Nanobody mutations against a RelE/ParE family toxin

The target is a type II toxin-antitoxin system RelE/ParE family toxin from Actinomycetes.

Target sequence: MSLAFEFHPEADAEFDADVFWYEDREPGLGRRFRMQVGAAVDAVVQDPEAWAVWPGWDREPVVRSKGVHSFSYRVVYFAQDDVLTIVAVANTKRRPGYWRDRVGV

Starting nanobody (VHH) binder, numbered sequentially along the chain: QVQLVETGGGLVQPGGSLRLSCTASGFTFSGYNMRWVRQAPGKGLEWLSGISRGEDQATYADSVKGRFTISRDNAKNTLYLQMNSLQPDDTAVYFCAAYVYYRASSIGSVVLEDYWGQGTQVTVSS

Structure prediction before any mutation:
Amino acid sequence: MSLAFEFHPEADAEFDADVFWYEDREPGLGRRFRMQVGAAVDAVVQDPEAWAVWPGWDREPVVRSKGVHSFSYRVVYFAQDDVLTIVAVANTKRRPGYWRDRVGV
Amino acid sequence: QVQLVETGGGLVQPGGSLRLSCTASGFTFSGYNMRWVRQAPGKGLEWLSGISRGEDQATYADSVKGRFTISRDNAKNTLYLQMNSLQPDDTAVYFCAAYVYYRASSIGSVVLEDYWGQGTQVTVSS
């Protein structure tokens, strides 16, 4: 049984802005960033329970994260009701846990 | 069949204001995030602002924060950009786009699905 996959809409928006930001710095860098995020998402979908629980997270749904190769980012996600939801493509320099309101009630 | 059409561009004096509109047809507008992007002469694309689907959460590039306001009206299938305090370096073609990221099941890649308008010219000059 495979999980359905989705981005939280705010995660979509943040990711999109950062792809453009990287592309503006250097042609092709935005594409490389998107590819590395895609690789992290693939790893998460293939084995959703393999990655570290968010530090200090003690409630359902369990929130985990996976590092993005070559970029200071983490893919933050949870699985609930057979859906894997990406709640953030989080720059590690932002306030930890800024996405907490995106995890459903 | 999908269309995004920008209107409201034109010539404006420094310090002036313009309101851009982007009218969508041929797709479920409320299911897509929206963005405004501009391209100044001889430059690449500059992301300006995004607004999330259904929740109306807005984000802005530092260069326009405080001067530009993005909004959407899902009932009218229309995206807006209110631009205040315009300066000559705001001169550009302004594009709206609708987008969503999804995972392609066969390859395991994050794929961008987007639709773009043709752009509207904004010129800020004395």
């Amino acid at each position: 049984m495979s999980l359905a996959f989705e981005f939280h809409p705010e995660a979509d928006a943040e990711f999109d802005a950062d792809v453009f930001w990287y592309e503006d710095r250097e042609p092709g860098l935005g594409r490389r960033f998107r590819m590395q995020v895609g690789a992290a998402v693939d790893a998460v979908v293939q084995d959703p329970e393999a990655w570290a629980v968010w530090p200090g997270w003690d409630r359902e749904p369990v929130v985990r994260s996976k590092g993005v190769h070559s970029f200071s980012y983490r893919v933050v996600y949870f699985a609930q009701d057979d859906v894997l939801t990406i709640v953030a493509v989080a720059n590690t320099k932002r306030r930890p846990g800024y996405w907490r309101d995106r995890v459903g009630v | 069949q999908v269309q995004l059409v920008e209107t409201g561009g034109g010539l404006v004096q420094p310090g002036g204001s313009l309101r851009l509109s982007c009218t969508a047809s041929g797709f479920t507008f409320s299911g897509y995030n929206m963005r405004w992007v501009r391209q100044a002469p001889g430059k690449g694309l500059e992301w300006l602002s995004g607004i999330s689907r259904g929740e109306d959460q807005a984000t802005y590039a530092d260069s326009v924060k405080g001067r530009f306001t993005i909004s959407r009206d899902n009932a009218k299938n229309t995206l807006y950009l209110q631009m205040n305090s315009l300066q000559p370096d705001d001169t550009a073609v302004y594009f709206c786009a609708a987008y969503v990221y999804y995972r392609a099941s066969s390859i395991g890649s994050v794929v961008l699905e987007d639709y773009w308008g043709q752009g509207t010219q904004v010129t800020v000059s004395s």

All structures and binding effects described here are inferred by computation rather than measured.

1. What verdict would you give the binder mutation Tyr99→Asn, in CDR3, for binding the target? Result: Unfavourable; predicted binding drops sharply. Tyr99 rests against target Asp16, and with asparagine in its place the binder has no reliable modelled pose. The shorter side chain may fail to fill the space the ring occupied, although there are no new contacts to confirm this. The starting design is kept.

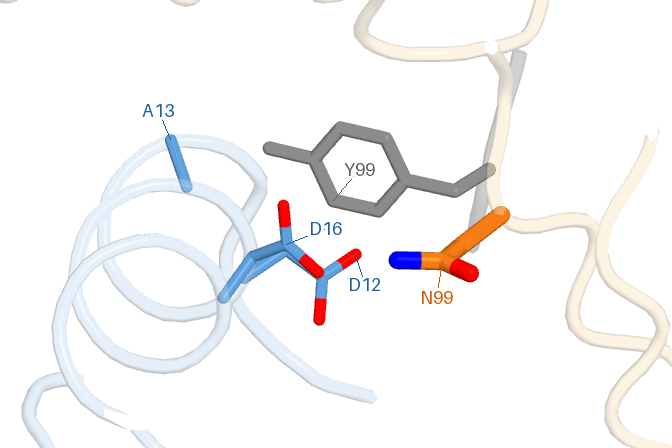
Tyr99→Asn laid onto the earlier pose, with the old side chain gray, the new one orange and target Asp12, Ala13 and Asp16 blue. These views use one predicted model apiece and draw its polar contacts as dashes; the discussion ignores those that don't recur across predictions.

2. How would binding shift if the binder took on Tyr101→Asn in CDR3? Result: It would probably not shift much. Tyr101 lies against target Phe7, Phe15, Asp16 and Arg34 and hydrogen-bonds to Asp16. Asparagine still meets both phenylalanines but bonds to target Asp12 instead. The pose also moves: binder Tyr102 settles against target Phe5 and Phe7, binder Arg103 leaves target Val45, and binder Arg35 approaches the like charge of target Arg34. Gains and losses may roughly cancel, and Tyr101 stays.

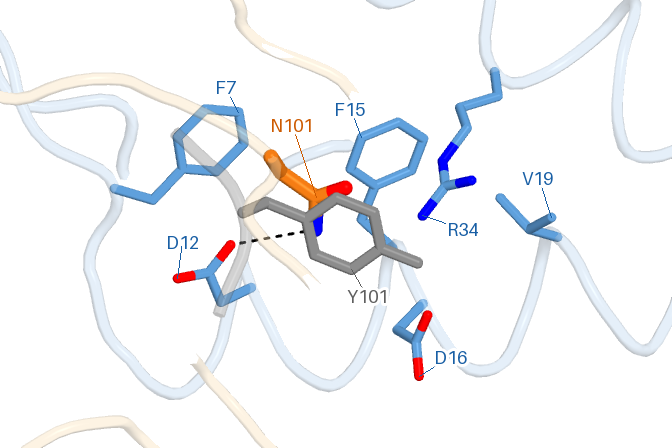
Tyr101→Asn among target Phe7, Asp12, Phe15, Asp16, Val19 and Arg34.

3. Is the effect of Arg35→Trp, in the binder's CDR1, on affinity enhancing, neutral or detrimental? Result: Strongly detrimental, by prediction. Arg35 forms a salt bridge with target Asp16 and leans on target Phe20, whereas the tryptophan variant cannot be placed with confidence. An indole might suit a neighbouring phenylalanine, but it has no positive charge for the aspartate and may be too bulky. The mutation is dropped.

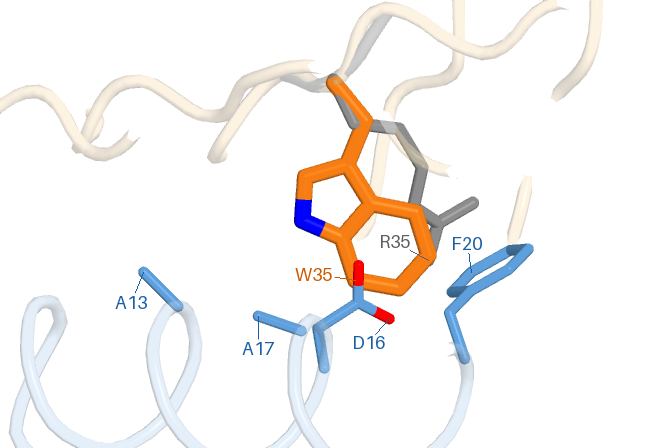
Arg35→Trp laid onto the earlier pose, with target Ala13, Asp16, Ala17 and Phe20.

4. What verdict would you give Ser52→Asn in the binder's CDR2? Result: Neutral; predicted binding is essentially flat. Serine sits against target Pro9, while asparagine only grazes it. That contact seems to contribute little in this design, where either small polar residue is tolerated. Ser52 is retained.

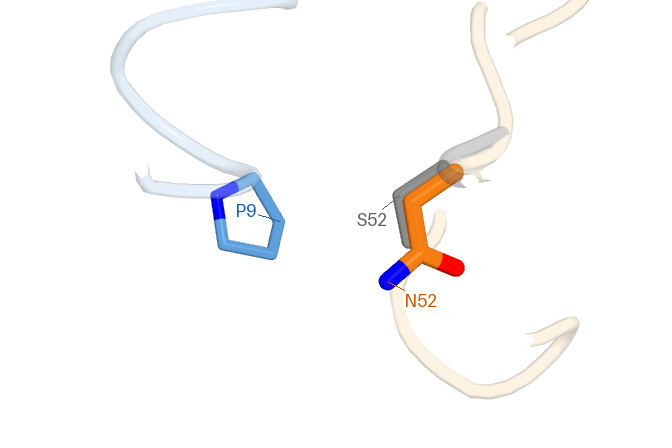
Ser52→Asn beside target Pro9, with the old binder laid onto the new pose.

5. How would binding shift if the binder took on Tyr101→Arg? Result: It would likely weaken. Tyrosine offers a ring to target Phe7 and Phe15 and a hydrogen bond to target Asp16; the arginine variant yields no dependable pose. Since asparagine is tolerated here, losing the ring is an incomplete explanation. A long, positive side chain may fit poorly beside the phenylalanines and target Arg34. Tyr101 remains.

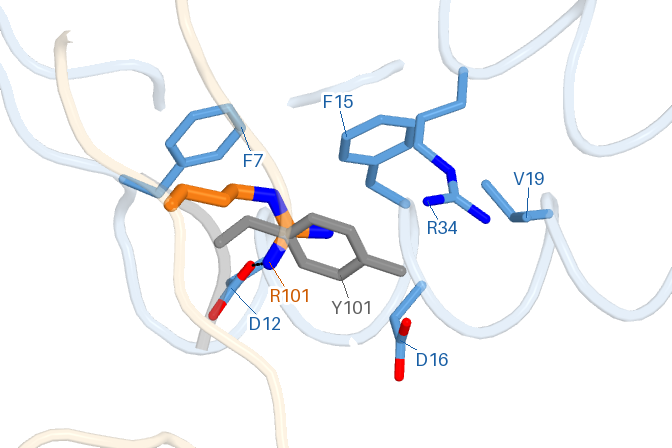
Tyr101→Arg with target Phe7, Asp12, Phe15, Asp16, Val19 and Arg34.

6. How would you classify Tyr102→Leu, in the binder's CDR3: enhancing, neutral or detrimental? Result: Neutral for predicted affinity. Both side chains merely brush target Phe5, so exchanging an aromatic ring for a branched hydrocarbon appears to alter little at the interface. The best design so far keeps Tyr102.

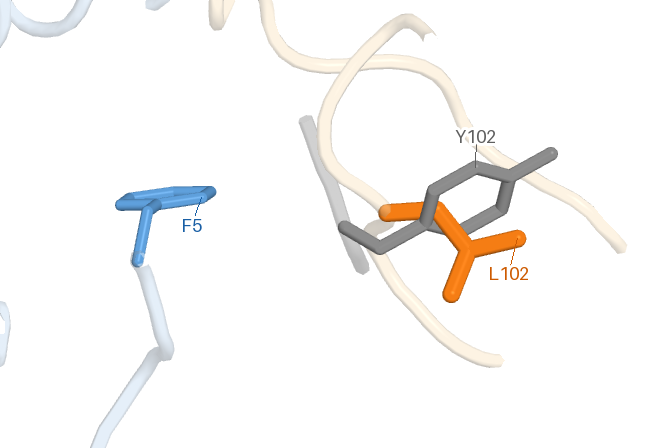
Tyr102→Leu next to target Phe5.

7. What verdict would you give Arg35→Gln in the binder? Result: Unfavourable; computed binding goes far down. Arginine engages target Asp16 and Phe20, and with glutamine no trustworthy pose emerges. Glutamine is flexible and can donate hydrogen bonds, but it is uncharged. Its failure alongside the very different tryptophan points to the lost salt bridge more than to crowding. Arg35 is kept.

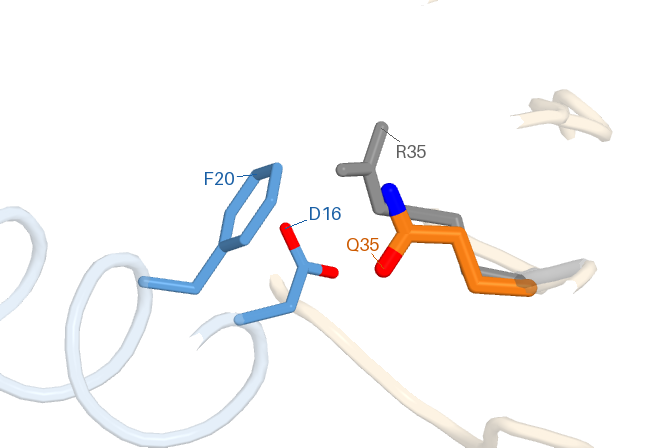
Arg35→Gln laid onto the earlier pose, with target Asp16 and Phe20.

8. How would binding shift if the binder took on Gln57→Thr in CDR2? Result: It would probably strengthen. Glutamine lies against target Glu10, whereas threonine meets the neighbouring Pro9 at the start of the same helix. A short, branched side chain has less freedom to lose on binding, and its methyl group may suit the nonpolar proline ring. This variant becomes the best design so far, and Thr57 is carried forward.

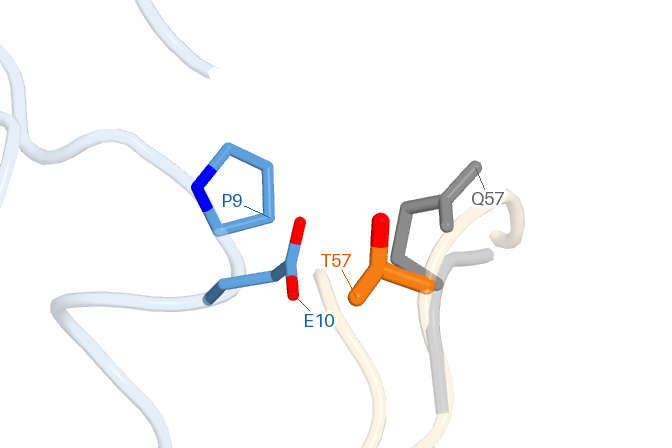
Gln57→Thr by target Pro9 and Glu10, with the old binder laid onto the new pose.

9. Is Leu112→Thr, in the binder's CDR3, enhancing, neutral or detrimental? Result: Detrimental to modelled affinity. Leucine and threonine each make only glancing contact with target Arg34, so the contacts do not explain the decline. Leucine might help support the shape of the binder's own loop, and it stays.

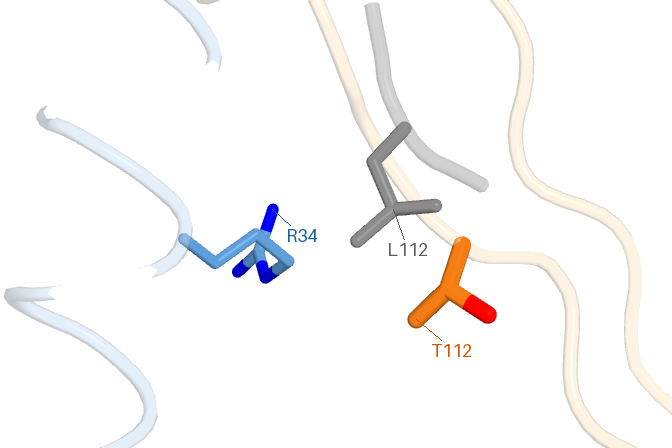
Leu112→Thr near target Arg34.

10. What verdict would you give Arg103→Tyr in the binder's CDR3? Result: Favourable; predicted binding rises greatly. Arg103 touches target Phe5 and Val45, but its salt bridge to target Asp42, seen in the starting design, is absent from the Thr57 model. Tyrosine keeps the nonpolar contacts, lies against Asp42 and hydrogen-bonds to target Asp42 and Gln46. A rigid ring with a polar tip seems well matched to this mixed patch. Elsewhere, binder Ser52 gains a hydrogen bond to target Glu10, and binder Arg53 bonds to the backbone of target Phe7 and meets Pro9, while binder Leu45 leaves target Phe20. Tyr103 joins Thr57 in the best design so far.

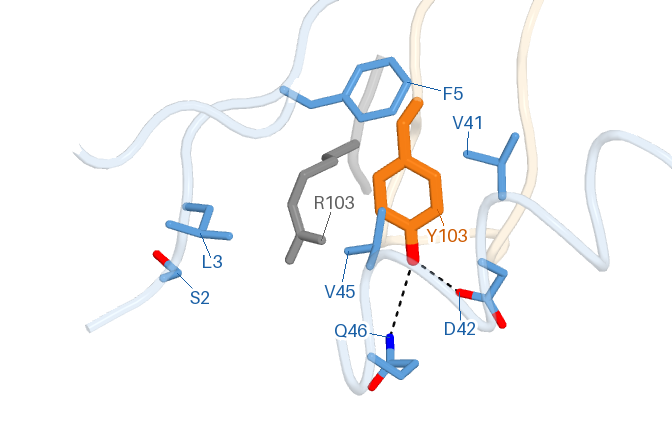
Arg103→Tyr among target residues including Phe5, Val41, Asp42, Val45 and Gln46.

11. How would binding shift if the binder took on Ala104→Asp in CDR3? Result: It would likely weaken. Neither residue holds a lasting contact with the target, yet binder Ser52 loses its bond to target Glu10 and binder Val110 comes away from target Phe15. The cause is probably indirect: aspartate may disturb the loop, or its charge may be unwelcome near an acidic target surface. Ala104 is retained.

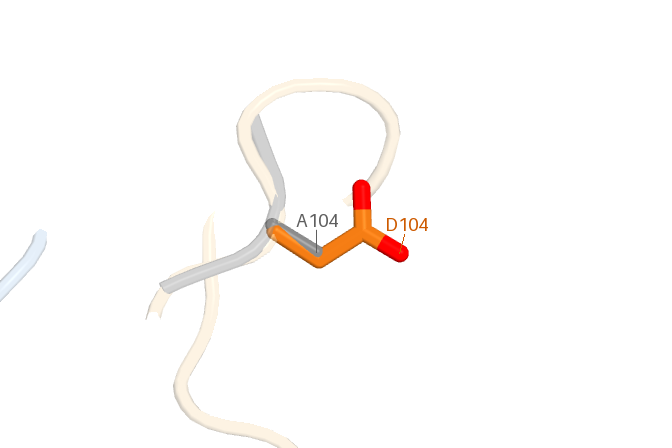
Ala104→Asp, with no target residue close enough to be drawn.

12. How would you classify Asp114→Glu, in the binder's CDR3: enhancing, neutral or detrimental? Result: Neutral, as computed. The mutation preserves the charge and adds a methylene at a position that does not consistently reach the target in either form. Binder Val110 again parts from target Phe15, which suggests that this loss alone need not be costly. Asp114 stays.

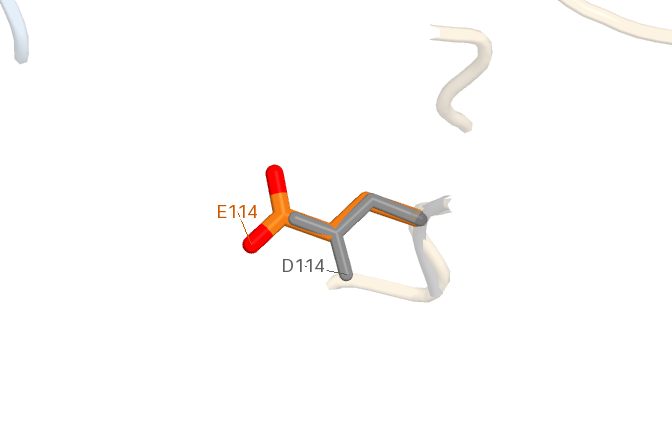
Asp114→Glu, with no target residue within drawing distance.

13. What verdict would you give Ser52→Lys in the binder? Result: Unfavourable; predicted binding goes down. Serine now hydrogen-bonds to target Glu10, while lysine rests on target Pro9 without pairing with that glutamate. Binder Thr57, which also bonds to Glu10 in the best design so far, loses that bond. Binder Arg53 leaves Pro9 and binder Val110 leaves target Phe15, although binder Tyr101 gains contact with target Arg34. The long side chain may disrupt a compact polar arrangement around Glu10. Ser52 is kept.

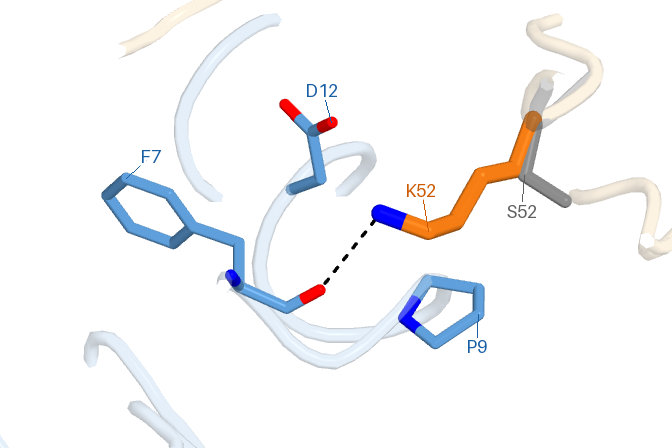
Ser52→Lys with target Phe7, Pro9 and Asp12, the old binder laid onto the new pose.

14. How would binding shift if the binder took on Tyr99→Asn, this time alongside Thr57 and Tyr103? Result: It would likely weaken severely. Here tyrosine both hydrogen-bonds to target Asp16 and presses against it. Asparagine keeps a hydrogen bond but loses the packing, and binder Val110 slips off target Phe15. Together with round 1, this suggests that the bulk of the ring matters and that a hydrogen bond alone cannot replace it. Tyr99 remains.

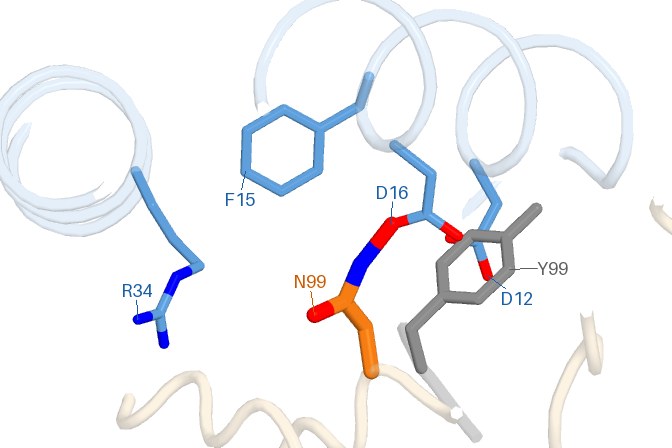
Tyr99→Asn with target Asp12, Phe15, Asp16 and Arg34, the old binder laid onto the new pose.

15. Is Ser52→Arg in the binder enhancing, neutral or detrimental? Result: Detrimental to expected affinity. Arginine replaces serine's hydrogen bond to target Glu10 with a salt bridge and stretches across target Pro9 and Glu10. Binder Leu45 regains target Phe20, but binder Thr57 loses its bond to Glu10 and binder Val110 loses target Phe15. As with lysine, a long cation seems to unsettle the neighbouring threonine, and even a new salt bridge does not compensate. The mutation is set aside.

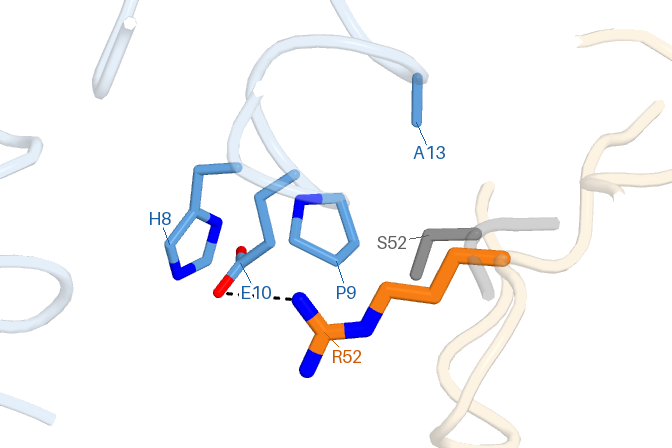
Ser52→Arg beside target His8, Pro9, Glu10 and Ala13.

16. What verdict would you give Ser109→Arg in the binder's CDR3? Result: Unfavourable; modelled binding falls steeply. Serine skims target Gly38 and Ala39, and arginine finds no stable partner. Binder Tyr101 gains target Arg34 while binder Val110 loses target Phe15, but these changes hardly account for so large a fall. There may be too little room for arginine where the loop passes the target helix. Ser109 stays.

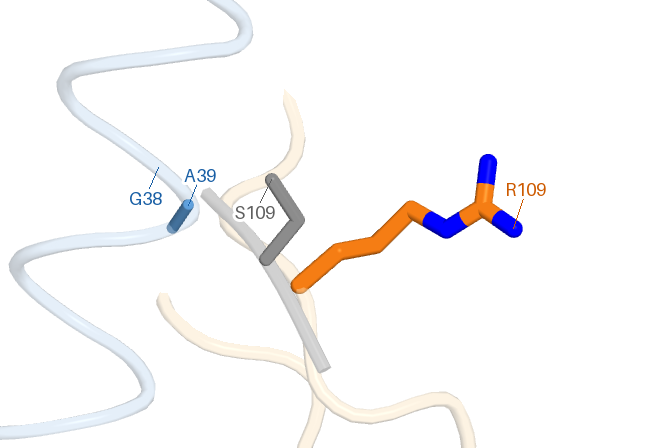
Ser109→Arg near target Gly38 and Ala39.

17. How would binding shift if the binder took on Val100→Arg in CDR3? Result: It would probably stay about the same. Both residues make only marginal contact with target Asp12, and arginine forms no salt bridge with it. Simply placing an opposite charge nearby appears to bring no benefit. Val100 is retained.

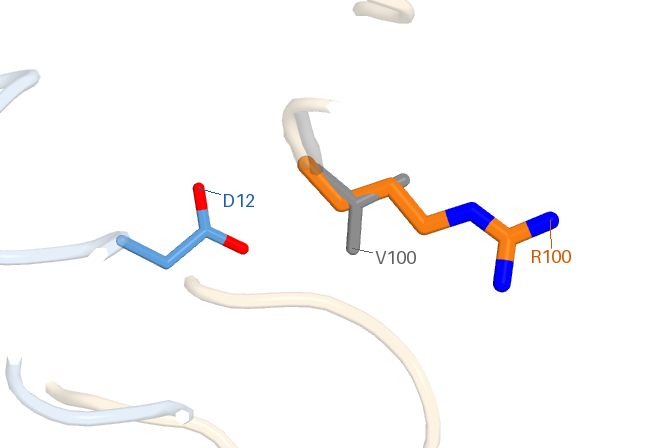
Val100→Arg next to target Asp12.

The best design overall is the one from round 10, carrying Gln57→Thr and Arg103→Tyr. It is predicted to bind far better than the starting design, and its interface is modelled with confidence.

Final sequence: QVQLVETGGGLVQPGGSLRLSCTASGFTFSGYNMRWVRQAPGKGLEWLSGISRGEDTATYADSVKGRFTISRDNAKNTLYLQMNSLQPDDTAVYFCAAYVYYYASSIGSVVLEDYWGQGTQVTVSS

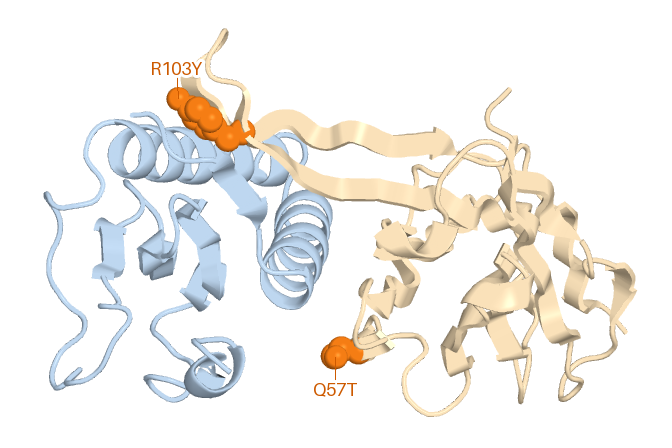
The whole final complex, with the target pale blue, the binder pale orange and the side chains from Gln57→Thr and Arg103→Tyr as orange spheres.

The predictions favour a binder that holds target Asp16 with both charge and packing. That means arginine at binder position 35 for the salt bridge and tyrosine at 99 to lie against the aspartate. Binder Tyr101 also bonds to Asp16 and covers target Phe7 and Phe15; asparagine is tolerated there, but arginine is disfavoured. At binder position 103, tyrosine is much preferred to arginine, plausibly because it serves both the nonpolar Phe5 and Val45 and the polar Asp42 and Gln46 of the target. Near target Pro9 and Glu10, the models favour short polar side chains, with binder Ser52 and Thr57 each hydrogen-bonding to the glutamate.

Other binder residues complete the modelled interface, although no round tests them. Asn33 and Arg53 engage target Asp12, Trp47 covers target Ala17 and Phe20, and Val110 nestles among target Phe7, Phe15, Gly38 and Val41. Binder Glu55 sits near the like charge of target Glu10, a possible liability that is also untested.

The predictions argue against removing the charge at binder position 35, shrinking Tyr99, or putting long positive side chains at 52 or 109, however acidic this face of the target looks. They also favour keeping binder Ala104 over aspartate and Leu112 over threonine, even though these positions make little or no direct contact.